Side-chain swaps in a nanobody against a bacterial toxin

The target is a bacterial toxin, or possibly one domain of it: MKVHKSALKHGIPEEDSIYAATWALWIEDLDEDSPARQLRLGFDQSGRLLEIVLLVFDSGNELIIHSMKARPHMKNLLP

The starting nanobody, numbered sequentially along its chain: EVQLVESGGGLVQTGGSLRLSCTASGSFSFDGATGWYRQVPGTQYELVAGITSDGYFSYEDSVKGRFTISRDNAKNTLYLQMNSLKPEDTGMYYCAGESPYRRKISWGQGTQVTVSS

Here is the predicted structure of the unmutated complex.
């Protein structure tokens, strides 16, 4: 799992984005394209809920393209 | 339909041990990223211990050396051995796992762990 430069614009460190995406509490496909976009919600190591979008390639490789502090309503998706 | 069923929670005293089990039913298998999460009511979920799809372990700092995650693929079961339990370990414990090909997270119903002083 890698982080694209575009995922840094909200000031989330790469390691926090990878951690939150790896141990996500919620995963949802956003489209059926190739590469597919996928939403993930997960906490980083400091306890901040992150809203993450990643690309899932046919190879199985994953690239985080967006990472930010989750918008308040996104908490409704958590179990 | 996939179900994850946790068991092994309960009430124990400080210094005690518990072994949590999570058995998967249906077509689910524990070959993606899998782990145990916990929540104290009024707080956020936190990863306690996890195994990545390529077999690396992750532990929360506060449980390192006390807790051990393992899996038995033949029994389709994920375990959490919890030793030297502390009151701060009290919470609802959930197993969860992803299937990269299914691209979703499956969650159990949770099992309560309560550690008395």
């Amino acid at each position: 799992m890698k982080v694209h430069k575009s995922a840094l614009k909200h000031g989330i460190p790469e390691e926090d984005s990878i951690y939150a995406a790896t141990w996500a509490l919620w995963i949802e496909d956003l489209d059926e394209d190739s590469p597919a976009r996928q939403l993930r919600l997960g906490f980083d190591q400091s306890g901040r809920l992150l809203e993450i979008v990643l690309l899932v390639f046919d190879s199985g490789n994953e690239l985080i393209i967006h990472s930010m502090k989750a918008r308040p309503h996104m908490k409704n998706l958590l179990p | 339909e996939v179900q994850l069923v946790e068991s092994g929670g309960g009430l124990v005293q400080t210094g005690g041990s518990l072994r949590l089990s999570c058995t998967a039913s249906g077509s689910f298998s524990f070959d993606g990223a899998t782990g145990w999460y916990r929540q104290v009511p009024g707080t956020q979920y936190e990863l306690v211990a996890g195994i990545t799809s390529d077999g690396y372990f992750s532990y929360e700092d506060s449980v390192k050396g006390r807790f051990t995650i393992s899996r038995d693929n033949a029994k389709n079961t994920l375990y959490l051995q919890m030793n030297s339990l502390k009151p701060e370990d009290t919470g609802m414990y959930y197993c969860a796992g992803e299937s990269p090909y299914r691209r979703k997270i499956s969650w159990g119903q949770g099992t309560q762990v309560t550690v008395s002083s």

The structures and binding effects described here may be plausible, but all are computed and none is measured.

Step 1. I105F changes the binder's Ile105, a CDR3 residue that lies against Trp26 and Ile27 in a strand of the target. It seems that this swap, placed in the starting design, is unfavorable to predicted binding. The variant finds no reliable placement on the target, so it has no new contacts to read. A rigid aromatic ring may be too bulky for the space beside the strand. The starting design remains the baseline.

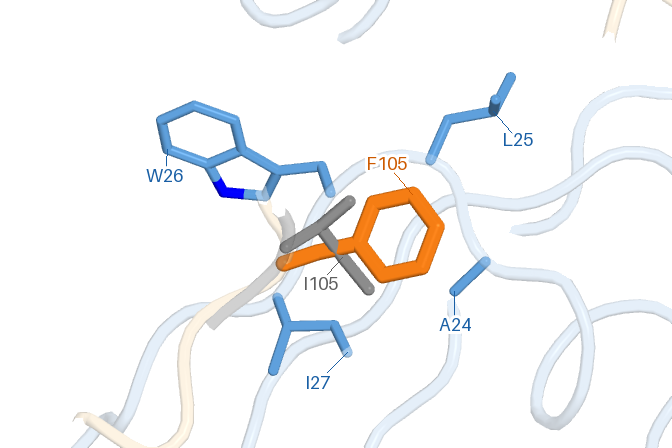
I105F beside target residues Ala24 to Ile27, with the old side chain gray, the new one orange and the target's residues blue. Only one of the repeated predictions is pictured each time, with dashes for its possible hydrogen bonds; the text counts only contacts that most of the models share.

Step 2. Consider A33H, in CDR1, where the binder's alanine only grazes Thr22 and Trp23 of a target helix. The swap improves predicted binding by a large margin. His33 rests against the target's Thr22 and Glu62 and forms a hydrogen bond with Glu62. The imidazole probably helps by spanning a gap that a methyl group cannot, while giving the carboxylate a polar partner. The gain comes even though framework Tyr37 loses its hydrogen bond to the backbone of target Trp23. A33H is carried forward as the baseline.

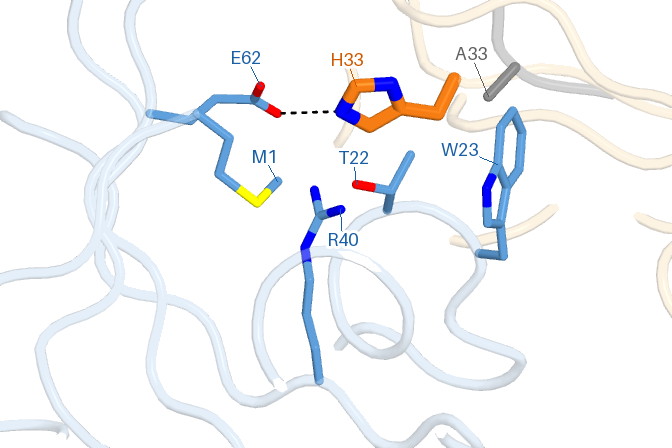
A33H with the target's Thr22, Trp23, Arg40 and Glu62.

Step 3. D31S/T34S alters the CDR1 residues on either side of His33. Asp31 has no lasting contact with the target, and Thr34 only brushes its Trp23. Relative to the baseline, the pair greatly weakens the predicted association. Ser31 stays clear of the target and Ser34 remains marginal, but His33 loses its hydrogen bond to target Glu62, and the binder's Glu98 leaves target Ile27. Framework residues Tyr37, Tyr45 and Trp107 gain hydrogen bonds to the target's backbone without making up the difference. The swaps may disturb the loop that presents His33, though neither can be blamed individually. Both are dropped.

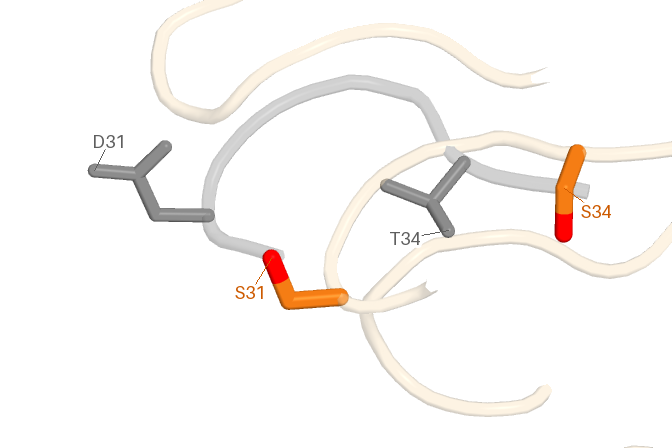
D31S/T34S, with no target residue near enough to be drawn.

Step 4. S58E/I105V combines a swap at CDR2 Ser58, which sits against the target's Trp23, with one at Ile105, next to target Trp26 and Ile27. Together they render the binder much less potent in the prediction. Glu58 still meets Trp23, and Val105 lies against target Leu25 and Ile27. Elsewhere, His33 loses its hydrogen bond to Glu62, and the binder's Glu98 loses its salt bridge with target Arg40. The interface appears to shift at the expense of these polar pairings, but this variant cannot show which swap is responsible. The baseline stands.

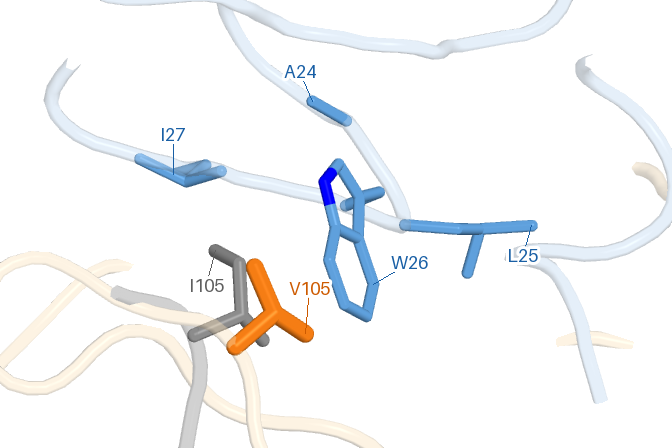
The I105V swap of this pair, with target residues Ala24 to Ile27.

Step 5. I105V alone shortens the binder side chain that touches target Trp26 and Ile27 by one carbon. The result is a large loss of predicted affinity. Val105 reaches Leu25 as well as Trp26 and Ile27, yet the hydrogen bond from His33 to Glu62 disappears. Touching more residues need not mean fitting better: the shorter side chain may let the binder settle differently, to the detriment of CDR1. This swap is enough to produce a large loss without S58E, and it is not kept.

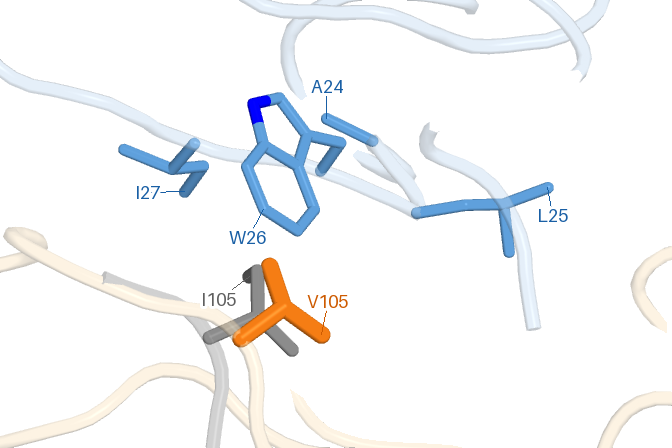
I105V beside the target's Ala24, Leu25, Trp26 and Ile27.

Step 6. T34V/I105L changes Thr34, at the fringe of target Trp23, and Ile105, against target Trp26 and Ile27. By the prediction, this variant should bind more tightly than the baseline. Val34 still only skims Trp23, while Leu105 now lies against Leu25 and Ile27. Leucine keeps the volume of isoleucine but branches farther from the backbone, which may suit this hydrophobic stretch. Valine keeps the shape of threonine without the hydroxyl and may steady CDR1. The credit cannot be divided, and both swaps join A33H in the new baseline.

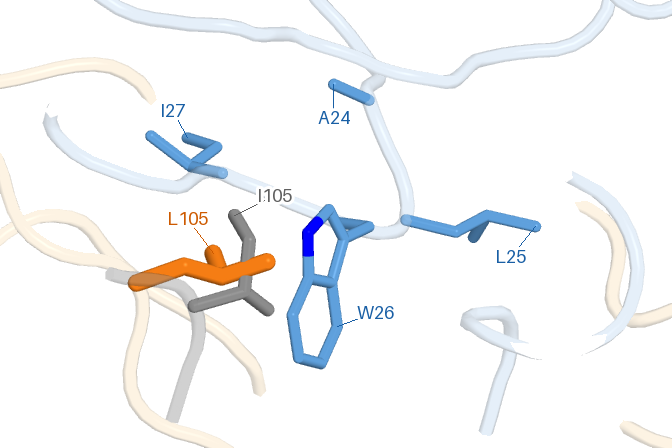
The I105L swap of this pair, with target residues Ala24 to Ile27.

Step 7. K104R/L105V changes adjacent CDR3 residues: Lys104, which makes only glancing contact with target Asp29, and Leu105, which covers target Leu25 and Ile27. It seems that the pair is strongly unfavorable to predicted binding. Arg104 just reaches Ile27, and Val105 touches Leu25, Trp26 and Ile27. The His33 hydrogen bond to Glu62 and the Glu98 salt bridge to Arg40 both break, and the binder's Tyr45 moves off target Pro79. Valine's earlier behavior makes it a suspect, but the arginine's share is unknown. Neither is kept.

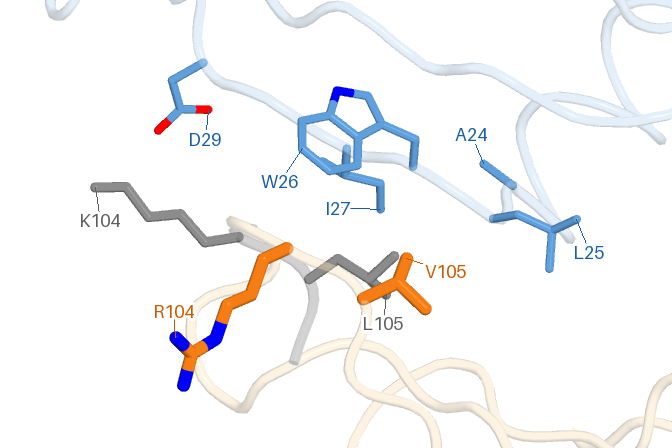
K104R/L105V with target residues Ala24 to Ile27 and Asp29.

Step 8. Consider L105V by itself, which trims the leucine lying against target Leu25 and Ile27. It worsens predicted binding sharply. Val105 adds contact with Trp26, and the binder's Tyr37 and Tyr45 gain hydrogen bonds to the backbone of target Trp23 and Pro79, respectively. His33 again loses its bond to Glu62. Valine thus falls short of both isoleucine and leucine, and with phenylalanine also disfavored, the site seems to want an aliphatic side chain of intermediate size. Leu105 stays.

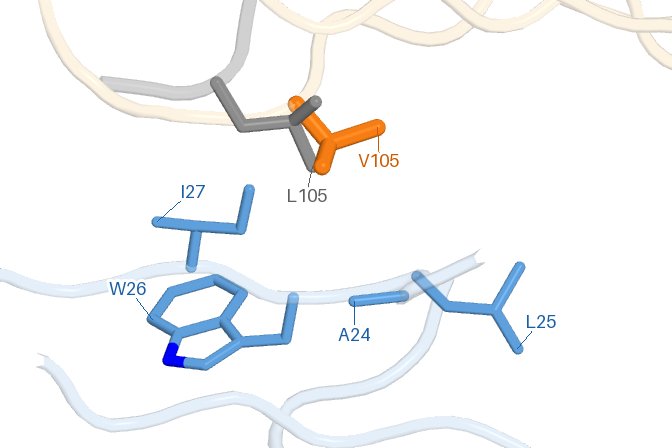
L105V beside target residues Ala24 to Ile27.

Step 9. H33P/R102G replaces His33, the binder's link to target Thr22 and Glu62, and Arg102 in CDR3. This arginine forms a salt bridge with target Asp29, hydrogen bonds to the backbone of Asp31, Glu32 and Asp33, and lies against Glu32 and Ala36. Its own backbone bonds to Gln38. Relative to the baseline, the pair severely weakens the predicted association. No dependable bound arrangement emerges. Glycine cannot supply the charge or reach that suits this acidic target loop, and proline cannot donate a hydrogen bond, so either swap could be costly. The baseline is unchanged.

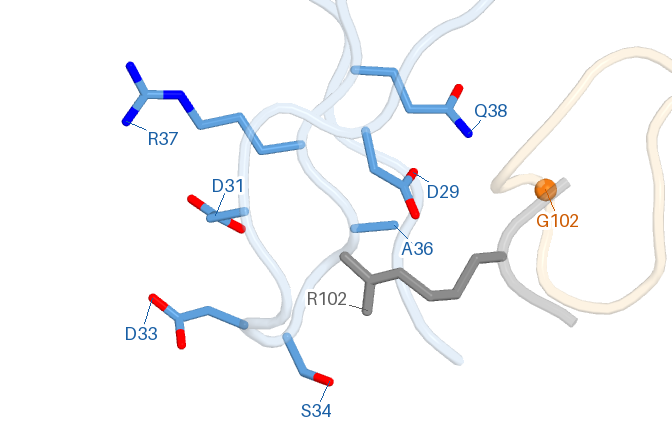
R102G, with the variant laid onto the earlier design's pose, near the target's Asp29, Asp31, Asp33, Ala36 and Gln38.

Step 10. S58L puts a larger, nonpolar side chain in place of the CDR2 serine that adjoins target Trp23. This renders the binder far less potent in the prediction, and the model cannot place it on the target with confidence. Leucine beside tryptophan might look like a natural match, but there may be room here only for a small residue. Ser58 is retained.

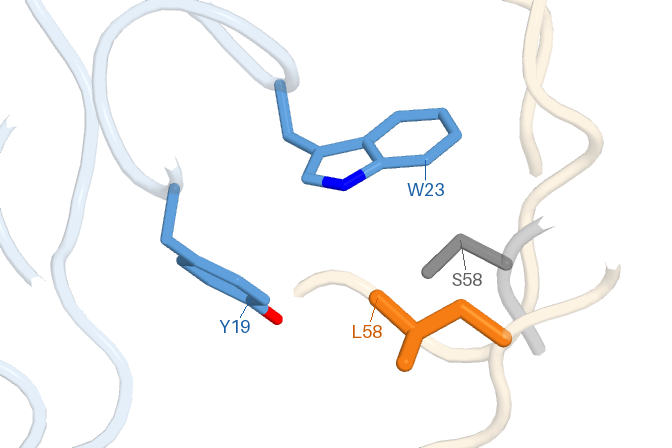
S58L near the target's Tyr19 and Trp23.

Step 11. H33P/L105V changes the histidine that engages target Thr22 and Glu62 and the leucine that covers target Leu25 and Ile27. Predicted affinity falls steeply. Pro33 has only faint contact with Thr22 and Trp23 and none with Glu62, while Val105 again meets Leu25, Trp26 and Ile27. Because L105V is already costly alone, this variant says little about the proline's own effect. Both swaps are discarded.

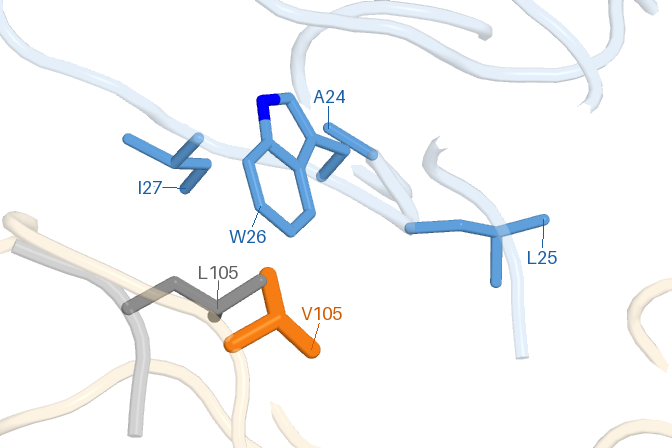
The L105V swap of this pair, with target residues Ala24 to Ile27.

Step 12. S58E, now alone, introduces a longer, charged side chain where serine touches target Trp23. The variant is expected to bind much less tightly than the baseline. Glu58 extends to target Tyr19 as well as Trp23, but His33 loses its hydrogen bond to Glu62. Since nonpolar leucine and acidic glutamate both fare badly, size is a likelier common cause than charge. Position 58 stays serine.

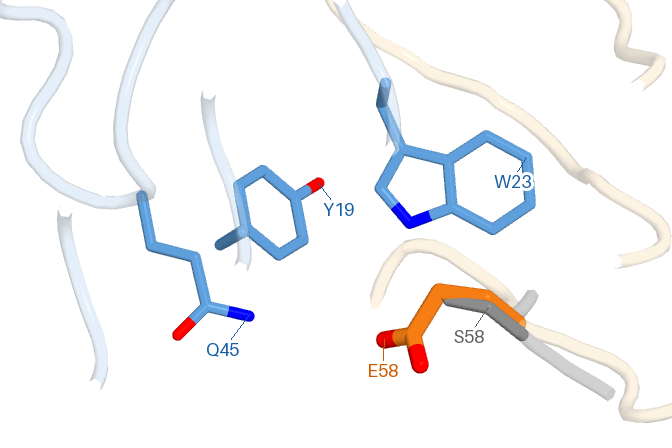
S58E with the target's Tyr19, Trp23 and Gln45.

Step 13. H33P/V34S changes His33, partner of target Thr22 and Glu62, along with Val34, which lies at the edge of target Trp23. It seems that the combination is very unfavorable to predicted binding. Pro33 keeps only a slight touch on Thr22, and Ser34 is as peripheral as the valine was. Losing the Glu62 contact is a plausible cause, and serine may also support the loop less well, but the effects are not separated. The baseline holds.

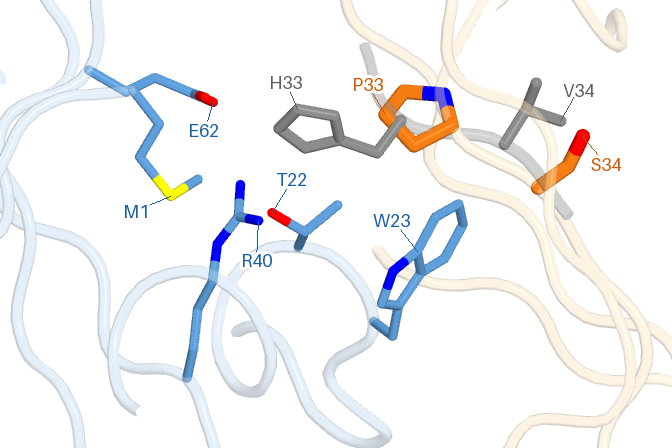
H33P/V34S with the target's Thr22, Trp23, Arg40 and Glu62.

Step 14. Consider Y56S, which removes the ring from a CDR2 tyrosine that has no persistent contact with the target. Predicted binding worsens markedly. Ser56 makes no steady contact either, so the contacts do not explain the loss. The tyrosine might help shape the binder's own loops. Tyr56 is kept.

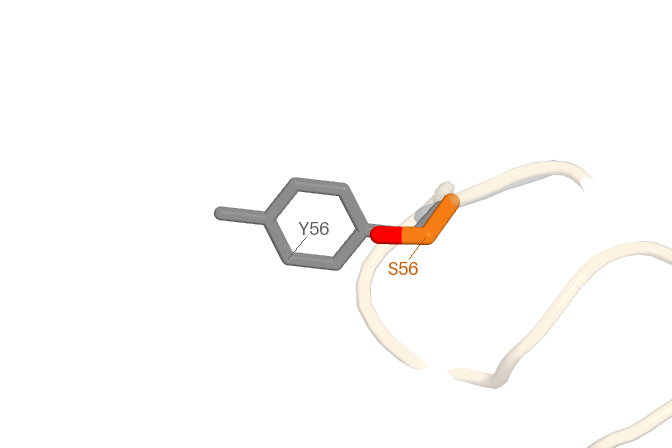
Y56S, with no target residue close enough to be shown.

Step 15. R103K exchanges one positive side chain for another in CDR3. Arg103 lies against target Val56, hydrogen bonds to the backbone of Gly60 and forms a salt bridge with Glu62. Relative to the baseline, the swap substantially weakens the predicted association. Lys103 loses all of these interactions and only grazes target Ile27 and Gln38. Charge alone is apparently insufficient: arginine's broad guanidinium group can probably serve the backbone and the carboxylate at once, as lysine's single amine cannot. Arg103 remains.

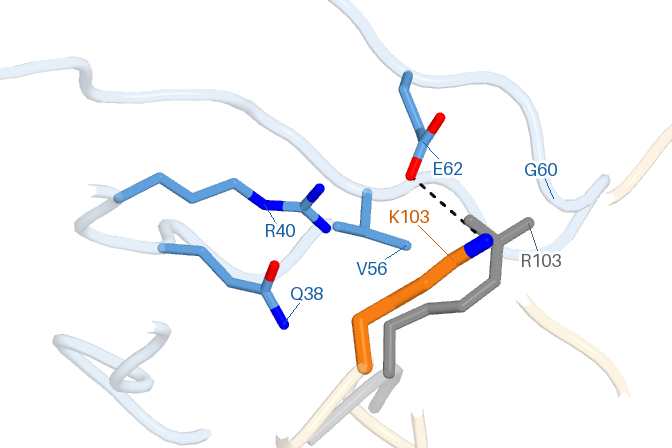
R103K among the target's Gln38, Arg40, Val56, Gly60 and Glu62.

Step 16. S58E/K104R changes Ser58, next to target Trp23, and Lys104, just within reach of target Asp29. The pair renders the binder much less potent in the prediction. Glu58 contacts Tyr19 and Trp23, and Arg104 brushes Ile27. His33 loses its bond to Glu62, and the backbone of Arg102 loses its bond to Gln38. S58E alone could account for a large loss, so K104R offers no evident rescue and its own effect remains unknown. Neither is carried forward.

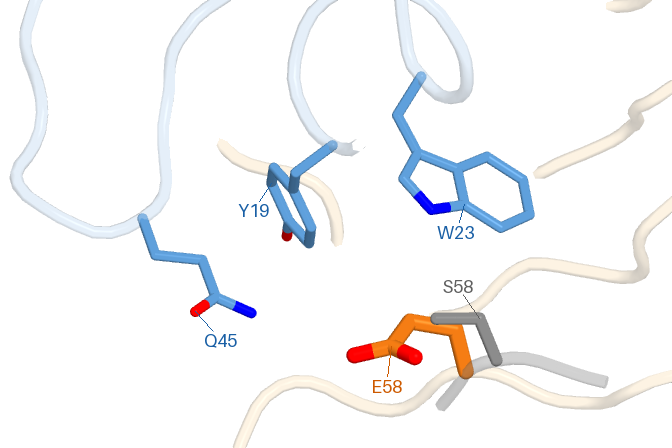
The S58E swap of this pair, with the target's Tyr19, Trp23 and Gln45.

Step 17. G50L adds a side chain at a CDR2 glycine that makes only slight contact with target Trp23. The outcome is a large loss of predicted affinity, with no trustworthy model of the complex. The binder's Leu47, Thr52 and Ser58 already gather around this tryptophan, so the glycine may provide the space its ring needs. Gly50 is retained.

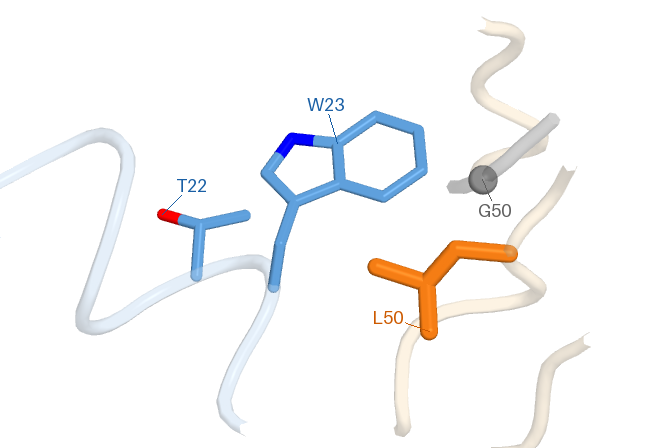
G50L near the target's Thr22 and Trp23.

Step 18. H33P, taken alone, replaces the histidine that rests on target Thr22 and bonds to Glu62. The variant is expected to bind far less tightly than the baseline. Pro33 only skims Thr22 and Trp23, and the binder's Tyr37 regains its hydrogen bond to the Trp23 backbone, much as with the original alanine. Neither alanine nor proline engages Glu62, which supports the inference that histidine's reach and hydrogen bonding underlie its advantage. His33 stays.

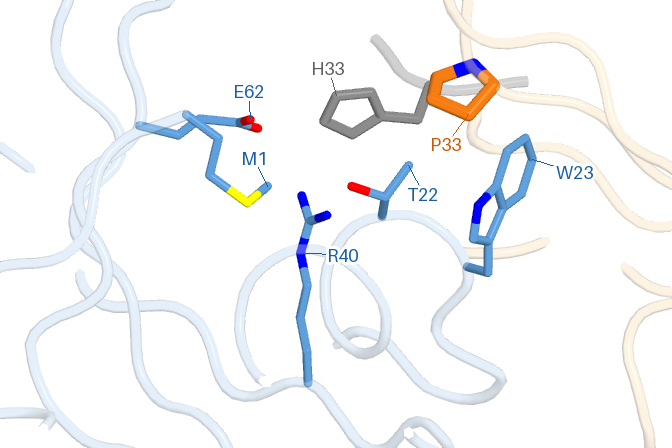
H33P with the target's Thr22, Trp23, Arg40 and Glu62.

The best design overall is A33H/T34V/I105L from step 6, which has a confidently modelled interface and is predicted to bind far better than the start: EVQLVESGGGLVQTGGSLRLSCTASGSFSFDGHVGWYRQVPGTQYELVAGITSDGYFSYEDSVKGRFTISRDNAKNTLYLQMNSLKPEDTGMYYCAGESPYRRKLSWGQGTQVTVSS

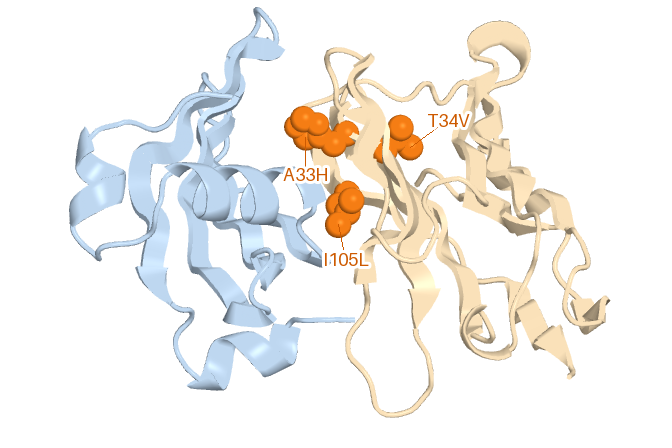
The whole final complex, with the target pale blue, the binder pale orange and the side chains that differ from the start as orange spheres.

Against this target, the predictions favor a binder that meets the acidic residues with well-placed hydrogen-bond donors. His33 and Arg103 both engage target Glu62, and neither proline at 33 nor lysine at 103 is an adequate substitute. Arg102 holds the target's acidic loop from Asp29 to Asp33, although it is never changed alone, and Glu98 pairs with target Arg40.

Over target Leu25 and Ile27, the predictions favor a medium-sized aliphatic residue at binder position 105: leucine, accompanied by Val34, or else isoleucine. Valine and phenylalanine are best avoided there. Framework Tyr37, Tyr45 and Trp107 complete the cover over Leu25, with the latter two also reaching target Pro79, and Gln44 meets target Phe43. Around target Trp23, where Leu47 and Thr52 make contact, positions 50 and 58 are best left as small glycine and serine.

The predictions also favor keeping Tyr56 and avoiding the paired serines at 31 and 34, though these positions make little or no contact with the target. Extra framework hydrogen bonds to the target's backbone are a poor guide, since they appear in many variants with weaker predicted binding. The hydrogen bond from His33 to Glu62 is the more telling feature to preserve.